Designing a minibinder against XdhC

How does a small helical protein grip a surface made largely of polar loops? On the xanthine dehydrogenase accessory protein XdhC from Verrucomicrobiales, the site mixes exposed backbone, serines and acidic side chains with a few hydrophobic residues. Water already satisfies the polar groups, so a binder must compensate for the hydrogen bonds it displaces.

The target sequence is: MNPWQEITRCMEIGTELVVVTVAAARGSVPGETGAKMLVSREGLLSGTVGGGRIEARALEEAGQLLDSSEATRLHCWNLQQDIGMTCGGEMTLLFERIAAKPPWHIAIFGAGHIVQALVPVLASLSCQIDVVDTRRDWLQRLPSSANITTHHLATFEAGASLLNECSFVLSITKGHGSDVPVLREVLTLFPGIPFLGVIGSASKRAALLRDLREAGINESLLEKITCPLGLPIGDNDPHEIAISVAAQLLERRDRR

The starting binder, 64 residues long, is: MTFATEEDRAFYERARRRHKSWVGDDPALDAQFDAFMAGLLANPDLNTDEKRKDAVRDYLAQYI

Here is the predicted structure of the unmutated complex.
């Protein structure tokens, strides 16, 4: 197993990990300098630092580090004195905790002209993208990428099941009649959502807020809605709108 | 299409470019857009650039 590929995979999916490396060895030892062992909260993922009692002790130390806020530990262990092995020398093990970092999740309701321009821009970033539309042909025009998942659903608001408490949500549907159900469902399920934006104008914003109030959404939740979506830059061109939206999303991500 | 002023022609050409960026080259959509623009430029209530820009934005919103 290539340890670098497994480390990268764990970082991408948000799995907390301890990487144990044999940093030095002296005398007769079971592990090779440079060897790596990967440990999660569920135990050994892959690799070895030499097996036997030294490895059991390393697993215990990795578990302790996972339960701590420390980034690293360095242990120099005498295999007889510290580990209780019958023969051996001394091993220096570096323990590195890689903290869980949940992926930046962006859920986009709609796959029309703006989204066709926006998704390629967002796909180049470190994020996970879900796109919902009722029209399969629009979804099929989106690029294929490991960080893009498309969802052909009967209604836009059914896509609220894709969200979590940390999601950034964009409503870019074909009109007011489909945006309002999305906004209502999201605010009802996730009142603490970090970002909720809708494409539109000042007049659309006023109409959306009126309809949401009539549906019983309180003023504190209405304040969470960003409309118009995007920074006030560029022309009314789907590619320039996509840039203004992507810039706003980065700004808001960095604020959290 | 003919224009009463140079300012109307310049506005039309910019709006036409925006329309093309949304829908590309489509003769039916182009004809529909030209009919809309003729009405817009002839409308005495749409007598500022701001009002005219808003009208074009509202027209193009159908393509979001």
């Amino acid at each position: 197993m290539n340890p670098w590929q497994e480390i990268t995979r764990c970082m991408e999916i948000g799995t907390e990990l301890v990487v144990v490396t044999v940093a030095a060895a002296r005398g007769s030892v079971p592990g090779e300098t440079g060897a790596k062992m990967l440990v999660s909260r569920e135990g050994l993922l892959s690799g070895t630092v030499g097996g036997g009692r030294i490895e059991a002790r390393a697993l215990e130390e990795a578990g302790q580090l996972l339960d701590s806020s420390e980034a690293t530990r360095l242990h120099c262990w005498n295999l007889q004195q510290d580990i209780g092995m019958t023969c051996g020398g001394e091993m220096t093990l570096l323990f590195e905790r890689i903290a869980a970092k949940p992926p930046w999740h962006i859920a986009i309701f709609g796959a029309g002209h703006i989204v066709q321009a926006l998704v390629p821009v967002l796909a180049s970033l470190s994020c996970q993208i879900d796109v919902v539309d009722t029209r399969r042909d629009w979804l099929q025009r989106l690029p294929s990428s490991a960080n893009i998942t498309t969802h052909h659903l009967a209604t836009f608001e059914a896509g609220a099941s894709l969200l979590n408490e940390c999601s950034f949500v964009l409503s870019i549907t074909k009109g007011h009649g489909s945006d309002v159900p999305v906004l209502r469902e999201v605010l009802t399920l996730f009142p603490g959502i970090p970002f909720l934006g809708v494409i539109g104008s000042a007049s659309k914003r006023a109409a959306l807020l009126r309809d949401l109030r009539e549906a019983g959404i309180n003023e504190s939740l209405l304040e969470k809605i960003t409309c118009p979506l995007g920074l006030p830059i560029g022309d009314n061109d789907p590619h320039e709108i996509a840039i203004s939206v992507a810039a706003q999303l980065l700004e808001r991500r960095d604020r959290r | 299409m003919t224009f009463a002023t140079e300012e109307d022609r310049a506005f039309y050409e910019r709006a036409r470019r925006r329309h093309k960026s949304w829908v590309g080259d489509d003769p039916a959509l182009d004809a529909q857009f030209d009919a809309f623009m003729a009405g817009l430029l002839a409308n005495p209530d749409l007598n500022t650039d701001e009002k005219r820009k808003d009208a074009v934005r509202d027209y193009l919103a159908q393509y979001i």

Every structure and binding outcome here comes from computation rather than measurement. Each round makes a change to the best design so far, called the incumbent, and is judged against it.

Round 1 is I64N. The binder's terminal Ile64 packs against target Ile114, Ile172 and Ile199 and shares a backbone hydrogen bond with His113. With I64N, the binder is predicted to hold the target far more firmly. Asn64 still touches target Ile114 and now hydrogen bonds to its backbone, while its own backbone bonds to target Arg135. Elsewhere, binder Lys53 engages target Gly234 and Asp235. An amide probably suits the exposed backbone here better than a hydrocarbon does. This variant becomes the incumbent.

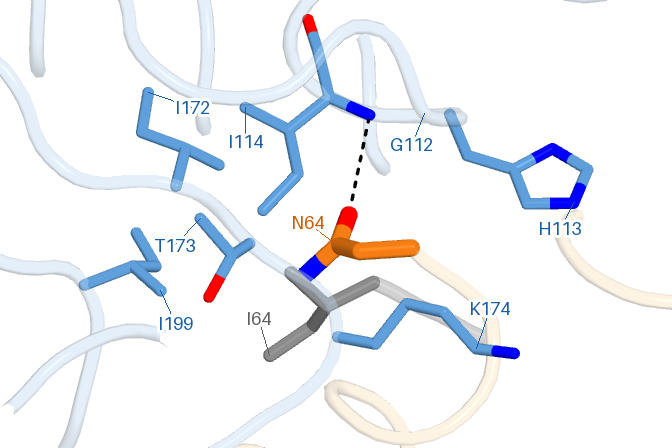
I64N near target His113, Ile114, Ile172 and Ile199, with the old side chain gray, the new one orange and target residues blue. Throughout, dashed lines are the polar contacts of just the one model drawn; the description keeps to bonds found in a majority of the models.

Round 2 tries R57I in the binder's third helix, where Arg57 hydrogen bonds to target Asn236 and rests against Ile241. The R57I variant is predicted to bind the target worse. Ile57 touches Asn236 but loses both the bond and the Ile241 contact, which suggests that it lacks the necessary reach and polar tip.

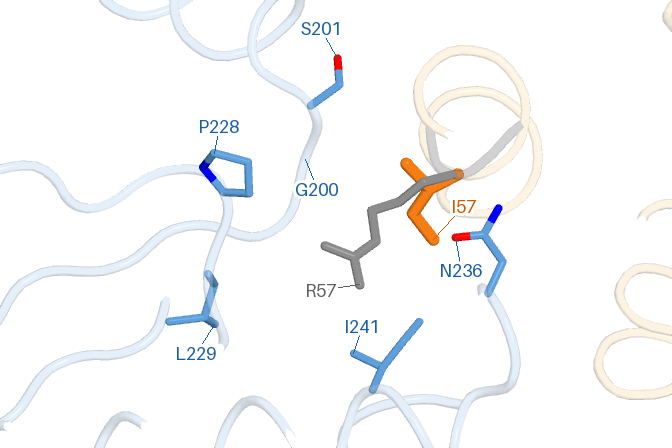
R57I beside target Asn236 and Ile241.

Round 3 makes V56A next door, where binder Val56 only grazes target Asn236. Modeling suggests that, upon V56A, the binder roughly retains its affinity. Ala56 grazes the same residue, and binder Ser21 gains a hydrogen bond to target Asp237. The valine seems to contribute little to the interface, and the incumbent stays.

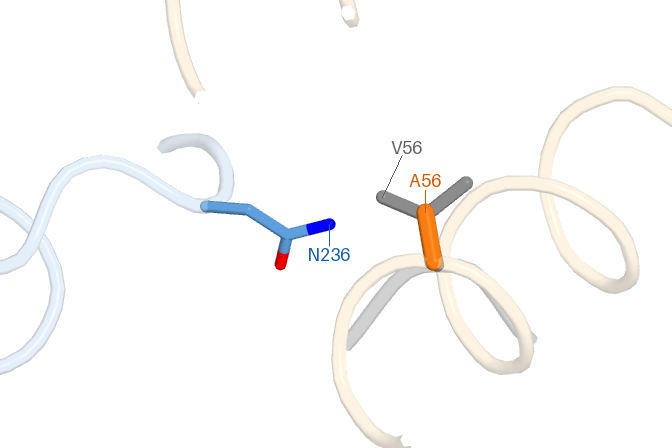
V56A beside target Asn236.

Round 4 tests W22Y in the first helix. Binder Trp22 nestles against target His113, Ile114 and Pro238, hydrogen bonds to the backbone of Asn236, and bonds through its own backbone to His113. The model suggests that W22Y leaves affinity far lower than before. No reliable bound arrangement emerges, so new contacts cannot be described. Tyrosine presumably cannot match the indole's combination of broad surface and well-placed donor.

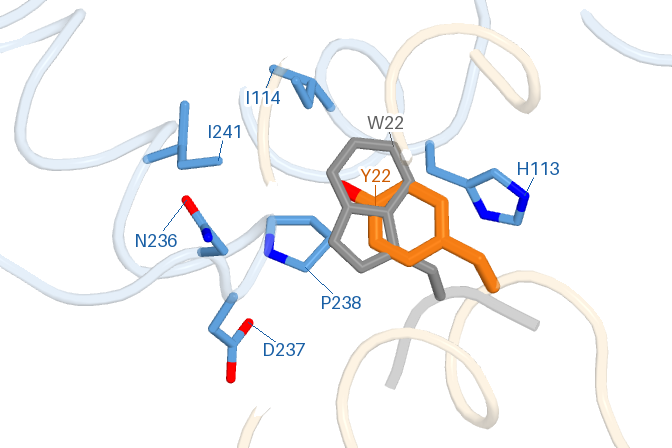
W22Y among target His113, Ile114, Asn236 and Pro238.

Round 5 is R18K. Binder Arg18, also in the first helix, lies along target Asp235, Asn236 and Asp237 and forms salt bridges with Asp235 and Glu240. The short version for R18K: worse predicted binding. Lys18 still touches Asp235 and Asn236 but forms neither bridge, and binder Lys53 loses its hold on target Gly234 and Asp235. Keeping the charge is apparently insufficient, perhaps because lysine unsettles nearby contacts without supplying replacements.

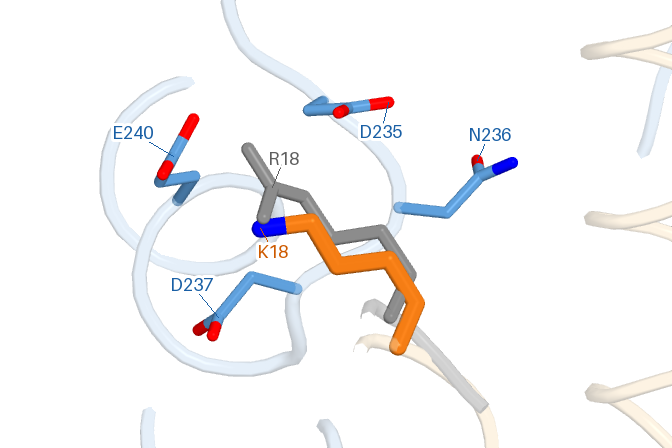
R18K facing target Asp235, Asn236, Asp237 and Glu240.

Round 6 tries R57W, again replacing the arginine that reaches target Asn236 and Ile241. With R57W, the binder is expected to hold the target far less firmly. The model cannot place it with confidence. A plausible reading is that a wide, rigid ring does not fit where a slender chain does.

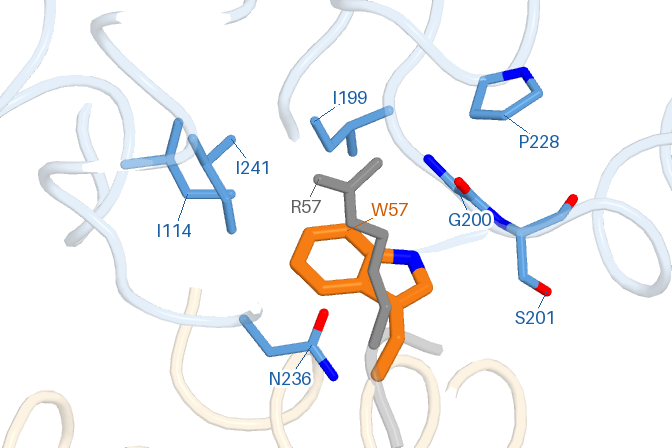
R57W near target Ile199, Gly200, Asn236 and Ile241.

Round 7 makes W22H, exchanging the indole that lies against target His113, Ile114 and Pro238 for an imidazole. The W22H variant binds far worse, according to the prediction, and again no dependable complex results. Histidine can offer a ring NH as tryptophan does, so the size and geometry of the indole probably matter as well.

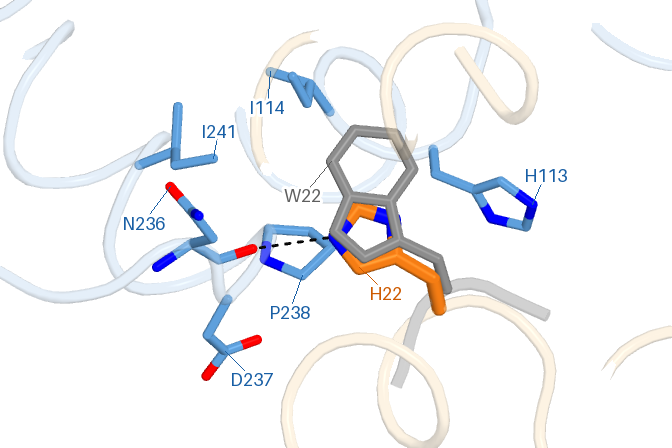
W22H among target His113, Ile114 and Pro238.

Round 8 tests Y63L at the end of the third helix, where binder Tyr63 hydrogen bonds through its backbone to target His113. Modeling suggests that the binder loses affinity upon Y63L. Leu63 keeps that bond, and binder Ser21 and Asn64 even gain interactions. The contacts do not explain the loss.

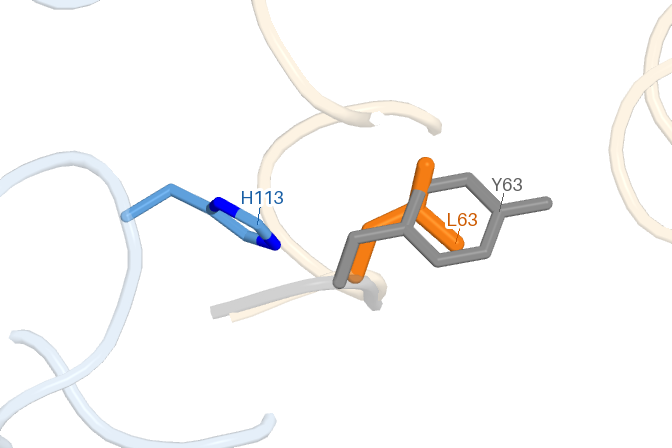
Y63L beside target His113.

Round 9 is D58L. Binder Asp58, in the third helix, sits against target Ser201 and hydrogen bonds to both its side chain and its backbone. The model puts affinity after D58L far lower than before. Leu58 leans on target Lys204 instead, and the serine bonds are gone. Leucine cannot accept hydrogen bonds, so it likely leaves the target's donors without a partner.

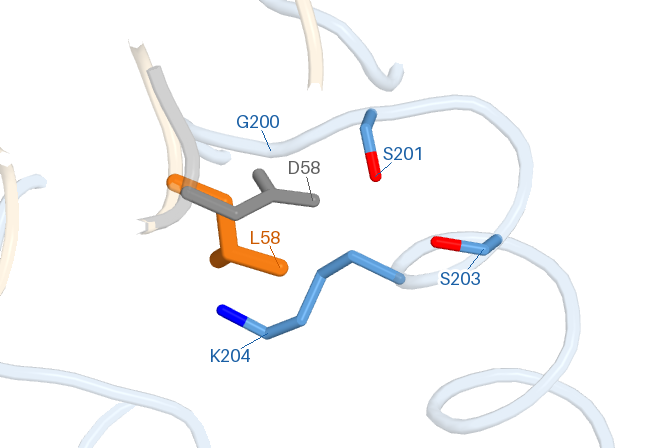
D58L near target Ser201, Ser203 and Lys204.

Round 10 tries N64L. Binder Asn64 touches target Ile114, bonds to its backbone, and uses its own backbone to reach target Arg135. In short, the prediction for N64L is worse binding. Leu64 keeps only the packing against Ile114, while binder Trp22 and Asp58 each lose hydrogen bonding. Both leucine and isoleucine trail asparagine here, supporting the idea that this position needs a polar side chain.

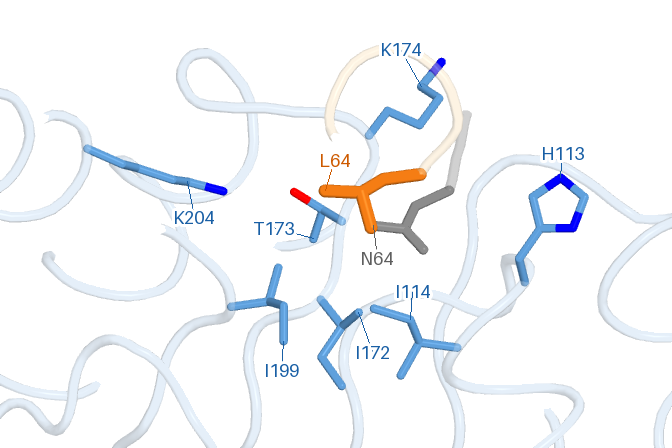
N64L near target His113, Ile114, Ile172 and Thr173.

Round 11 makes N47D in a binder loop, where Asn47 has no lasting contact with the target. With N47D, the binder is predicted to hold the target about as firmly. Asp47 also stays clear of the interface, which probably explains why the added charge matters so little. The change is not kept.

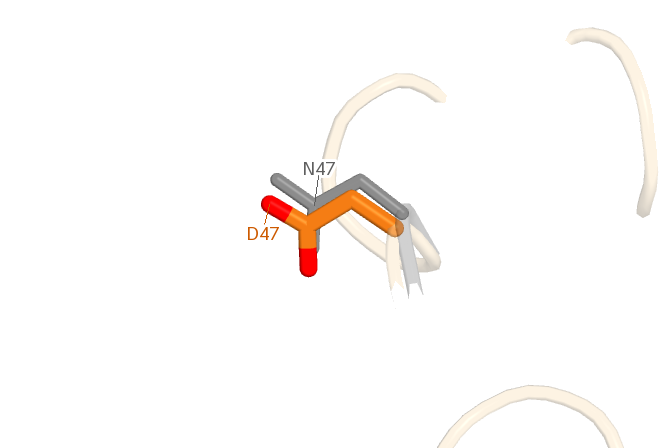
N47D, with no target residue close enough to be drawn.

Round 12 tests D58P, replacing the binder carboxylate that bonds to target Ser201. The D58P variant is expected to bind far worse, and its position on the target is uncertain. Proline removes the side-chain acceptors and also lacks the backbone NH that a helix uses, so lost bonds and a distorted helix may both contribute.

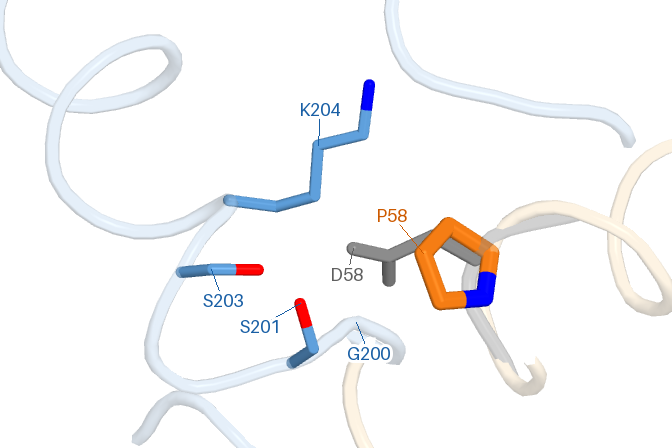
D58P near target Gly200, Ser201 and Ser203.

Round 13 is R57P, at the binder's link to target Asn236 and Ile241. Modeling suggests that, upon R57P, the binder loses affinity. Pro57 merely brushes Asn236, and binder Lys53 lets go of target Gly234 and Asp235. New hydrogen bonds, including those from binder Asp54 to target Ser203, apparently cannot make up for the lost reach.

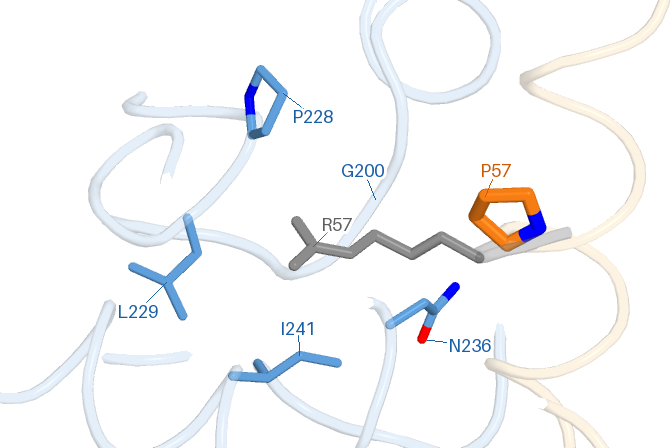
R57P beside target Leu229, Asn236 and Ile241.

Round 14 tries K53Y, one helical turn earlier. Binder Lys53 hydrogen bonds to the backbone of target Gly234, lies against Asp235, and bonds through its own backbone to Asn236. The model suggests that K53Y leaves affinity lower than before. Tyr53 finds no stable contact, and binder Arg57, Asp58 and Tyr63 each lose an interaction. A flexible cation probably suits this acidic loop better than an aromatic ring.

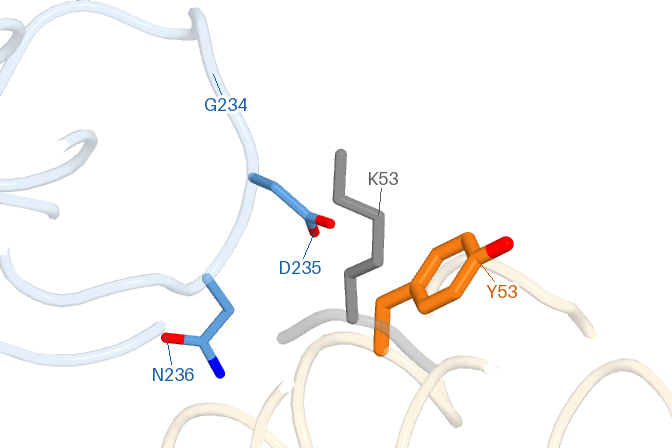
K53Y facing target Gly234, Asp235 and Asn236.

Round 15 makes R57K, offering target Asn236 and Ile241 an amine in place of the guanidinium. The short version for R57K: little or no predicted change in binding. Lys57 lies against target Gly200 and Asn236 without the hydrogen bond, and binder Lys53 and Asp58 shed some contacts. Set beside isoleucine, tryptophan and proline, this suggests that a long, flexible, positive chain matters more than that particular bond. The incumbent keeps its arginine.

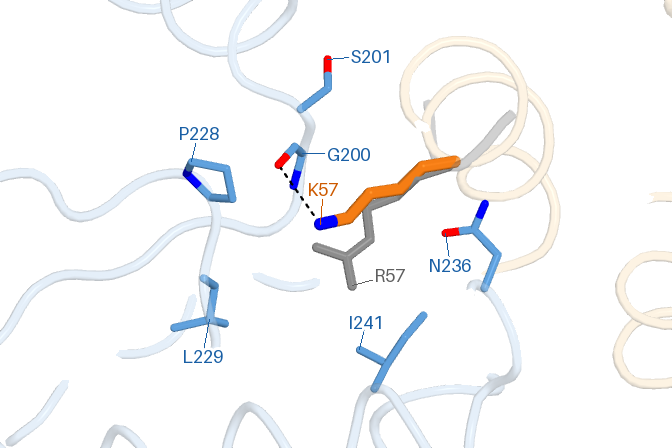
R57K near target Gly200, Asn236 and Ile241.

Round 16 tests R18A, shortening the binder side chain that forms salt bridges with target Asp235 and Glu240. With R18A, the binder is predicted to hold the target more firmly. Ala18 sits against target Asn236, binder Arg14 takes over the bridge to Asp235, and binder Ser21 bonds to target Asp237, although a few contacts elsewhere lapse. Alanine may give its neighbors room that lysine does not, so a visible salt bridge need not be indispensable. R18A joins I64N in the incumbent.

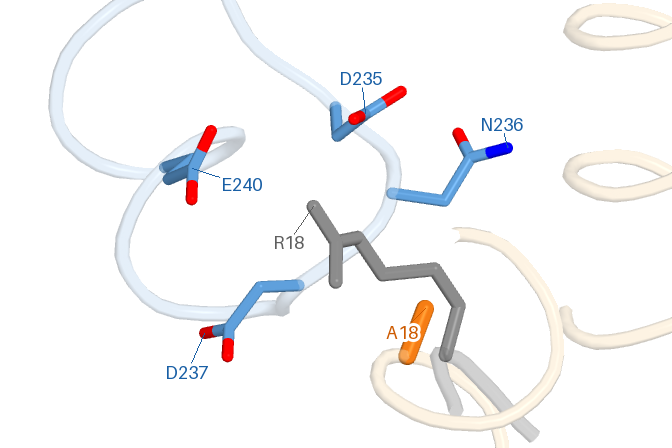
R18A facing target Asp235, Asn236, Asp237 and Glu240.

Round 17 is A61L in the third helix, where binder Ala61 scarcely reaches target Lys174. The A61L variant is computed to bind better. Leu61 settles against target Gly200, and binder Asp54 gains hydrogen bonds to the backbone of target Ala202 and Ser203, while binder Asn64 loses its bond to target Arg135. Glycine leaves space that leucine can plausibly fill, helping to seat the helix. The change is carried forward.

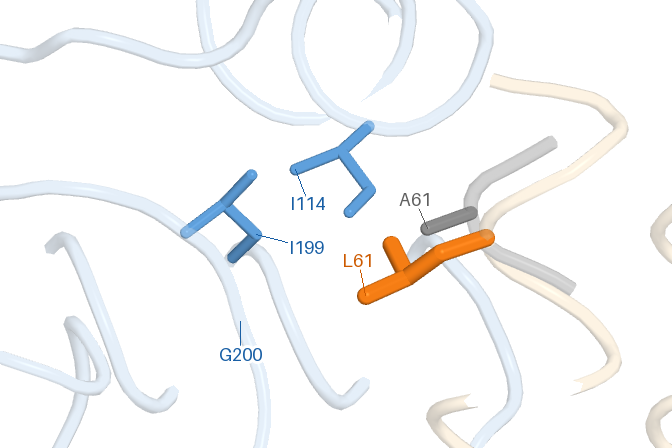
A61L near target Ile114, Ile199 and Gly200.

Round 18 tries L60D at the adjacent binder position, where Leu60 makes only glancing contact with target Asn236. Modeling suggests that, upon L60D, the binder loses affinity. Asp60 is just as peripheral, but binder Ala18 parts from Asn236 and binder Asn64 loses a bond to the backbone of target Thr173. The effect looks indirect, perhaps because leucine supports the binder's own packing. The incumbent stands.

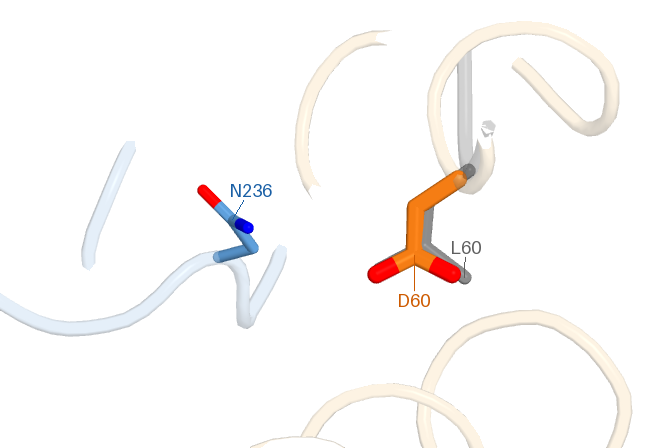
L60D beside target Asn236.

The best design overall is I64N+R18A+A61L, which has a confidently modeled interface and is predicted to bind far better than the start. Its sequence is: MTFATEEDRAFYERARRAHKSWVGDDPALDAQFDAFMAGLLANPDLNTDEKRKDAVRDYLLQYN

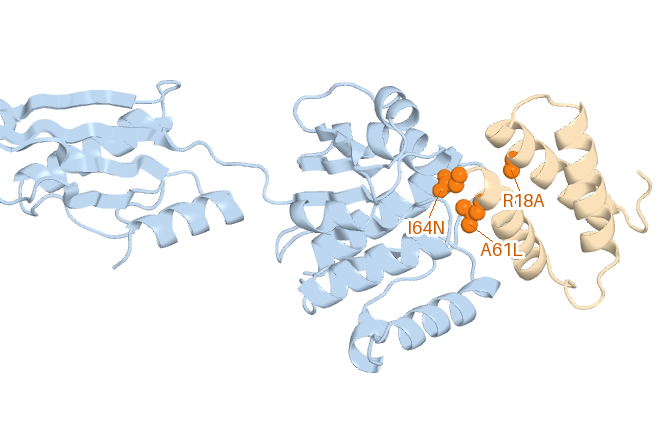
The whole final complex, with the target pale blue, the binder pale orange and the side chains that differ from the start as orange spheres.

What does this target want from a binder? The predictions favor an aromatic anchor surrounded by well-placed polar groups. The anchor is binder Trp22, against target His113, Ile114 and Pro238. In the third helix, they favor aspartate at 58, accompanied by Asp54, to meet the donors of target Ser201 to Ser203. Lysine at binder position 53 and arginine or lysine at 57 suit the target loop around Asn236. Elsewhere on the binder, the preferences are a small residue at 18, leucine at 61 to cover target Gly200, and asparagine at 64 to bond with exposed target backbone.

The predictions disfavor smaller rings at binder position 22, lysine at 18, proline at 57 or 58, and hydrophobic or aromatic replacements for the polar side chains at 53, 57, 58 and 64. They also favor keeping binder Leu60 and Tyr63, even though those side chains make little direct contact with the target.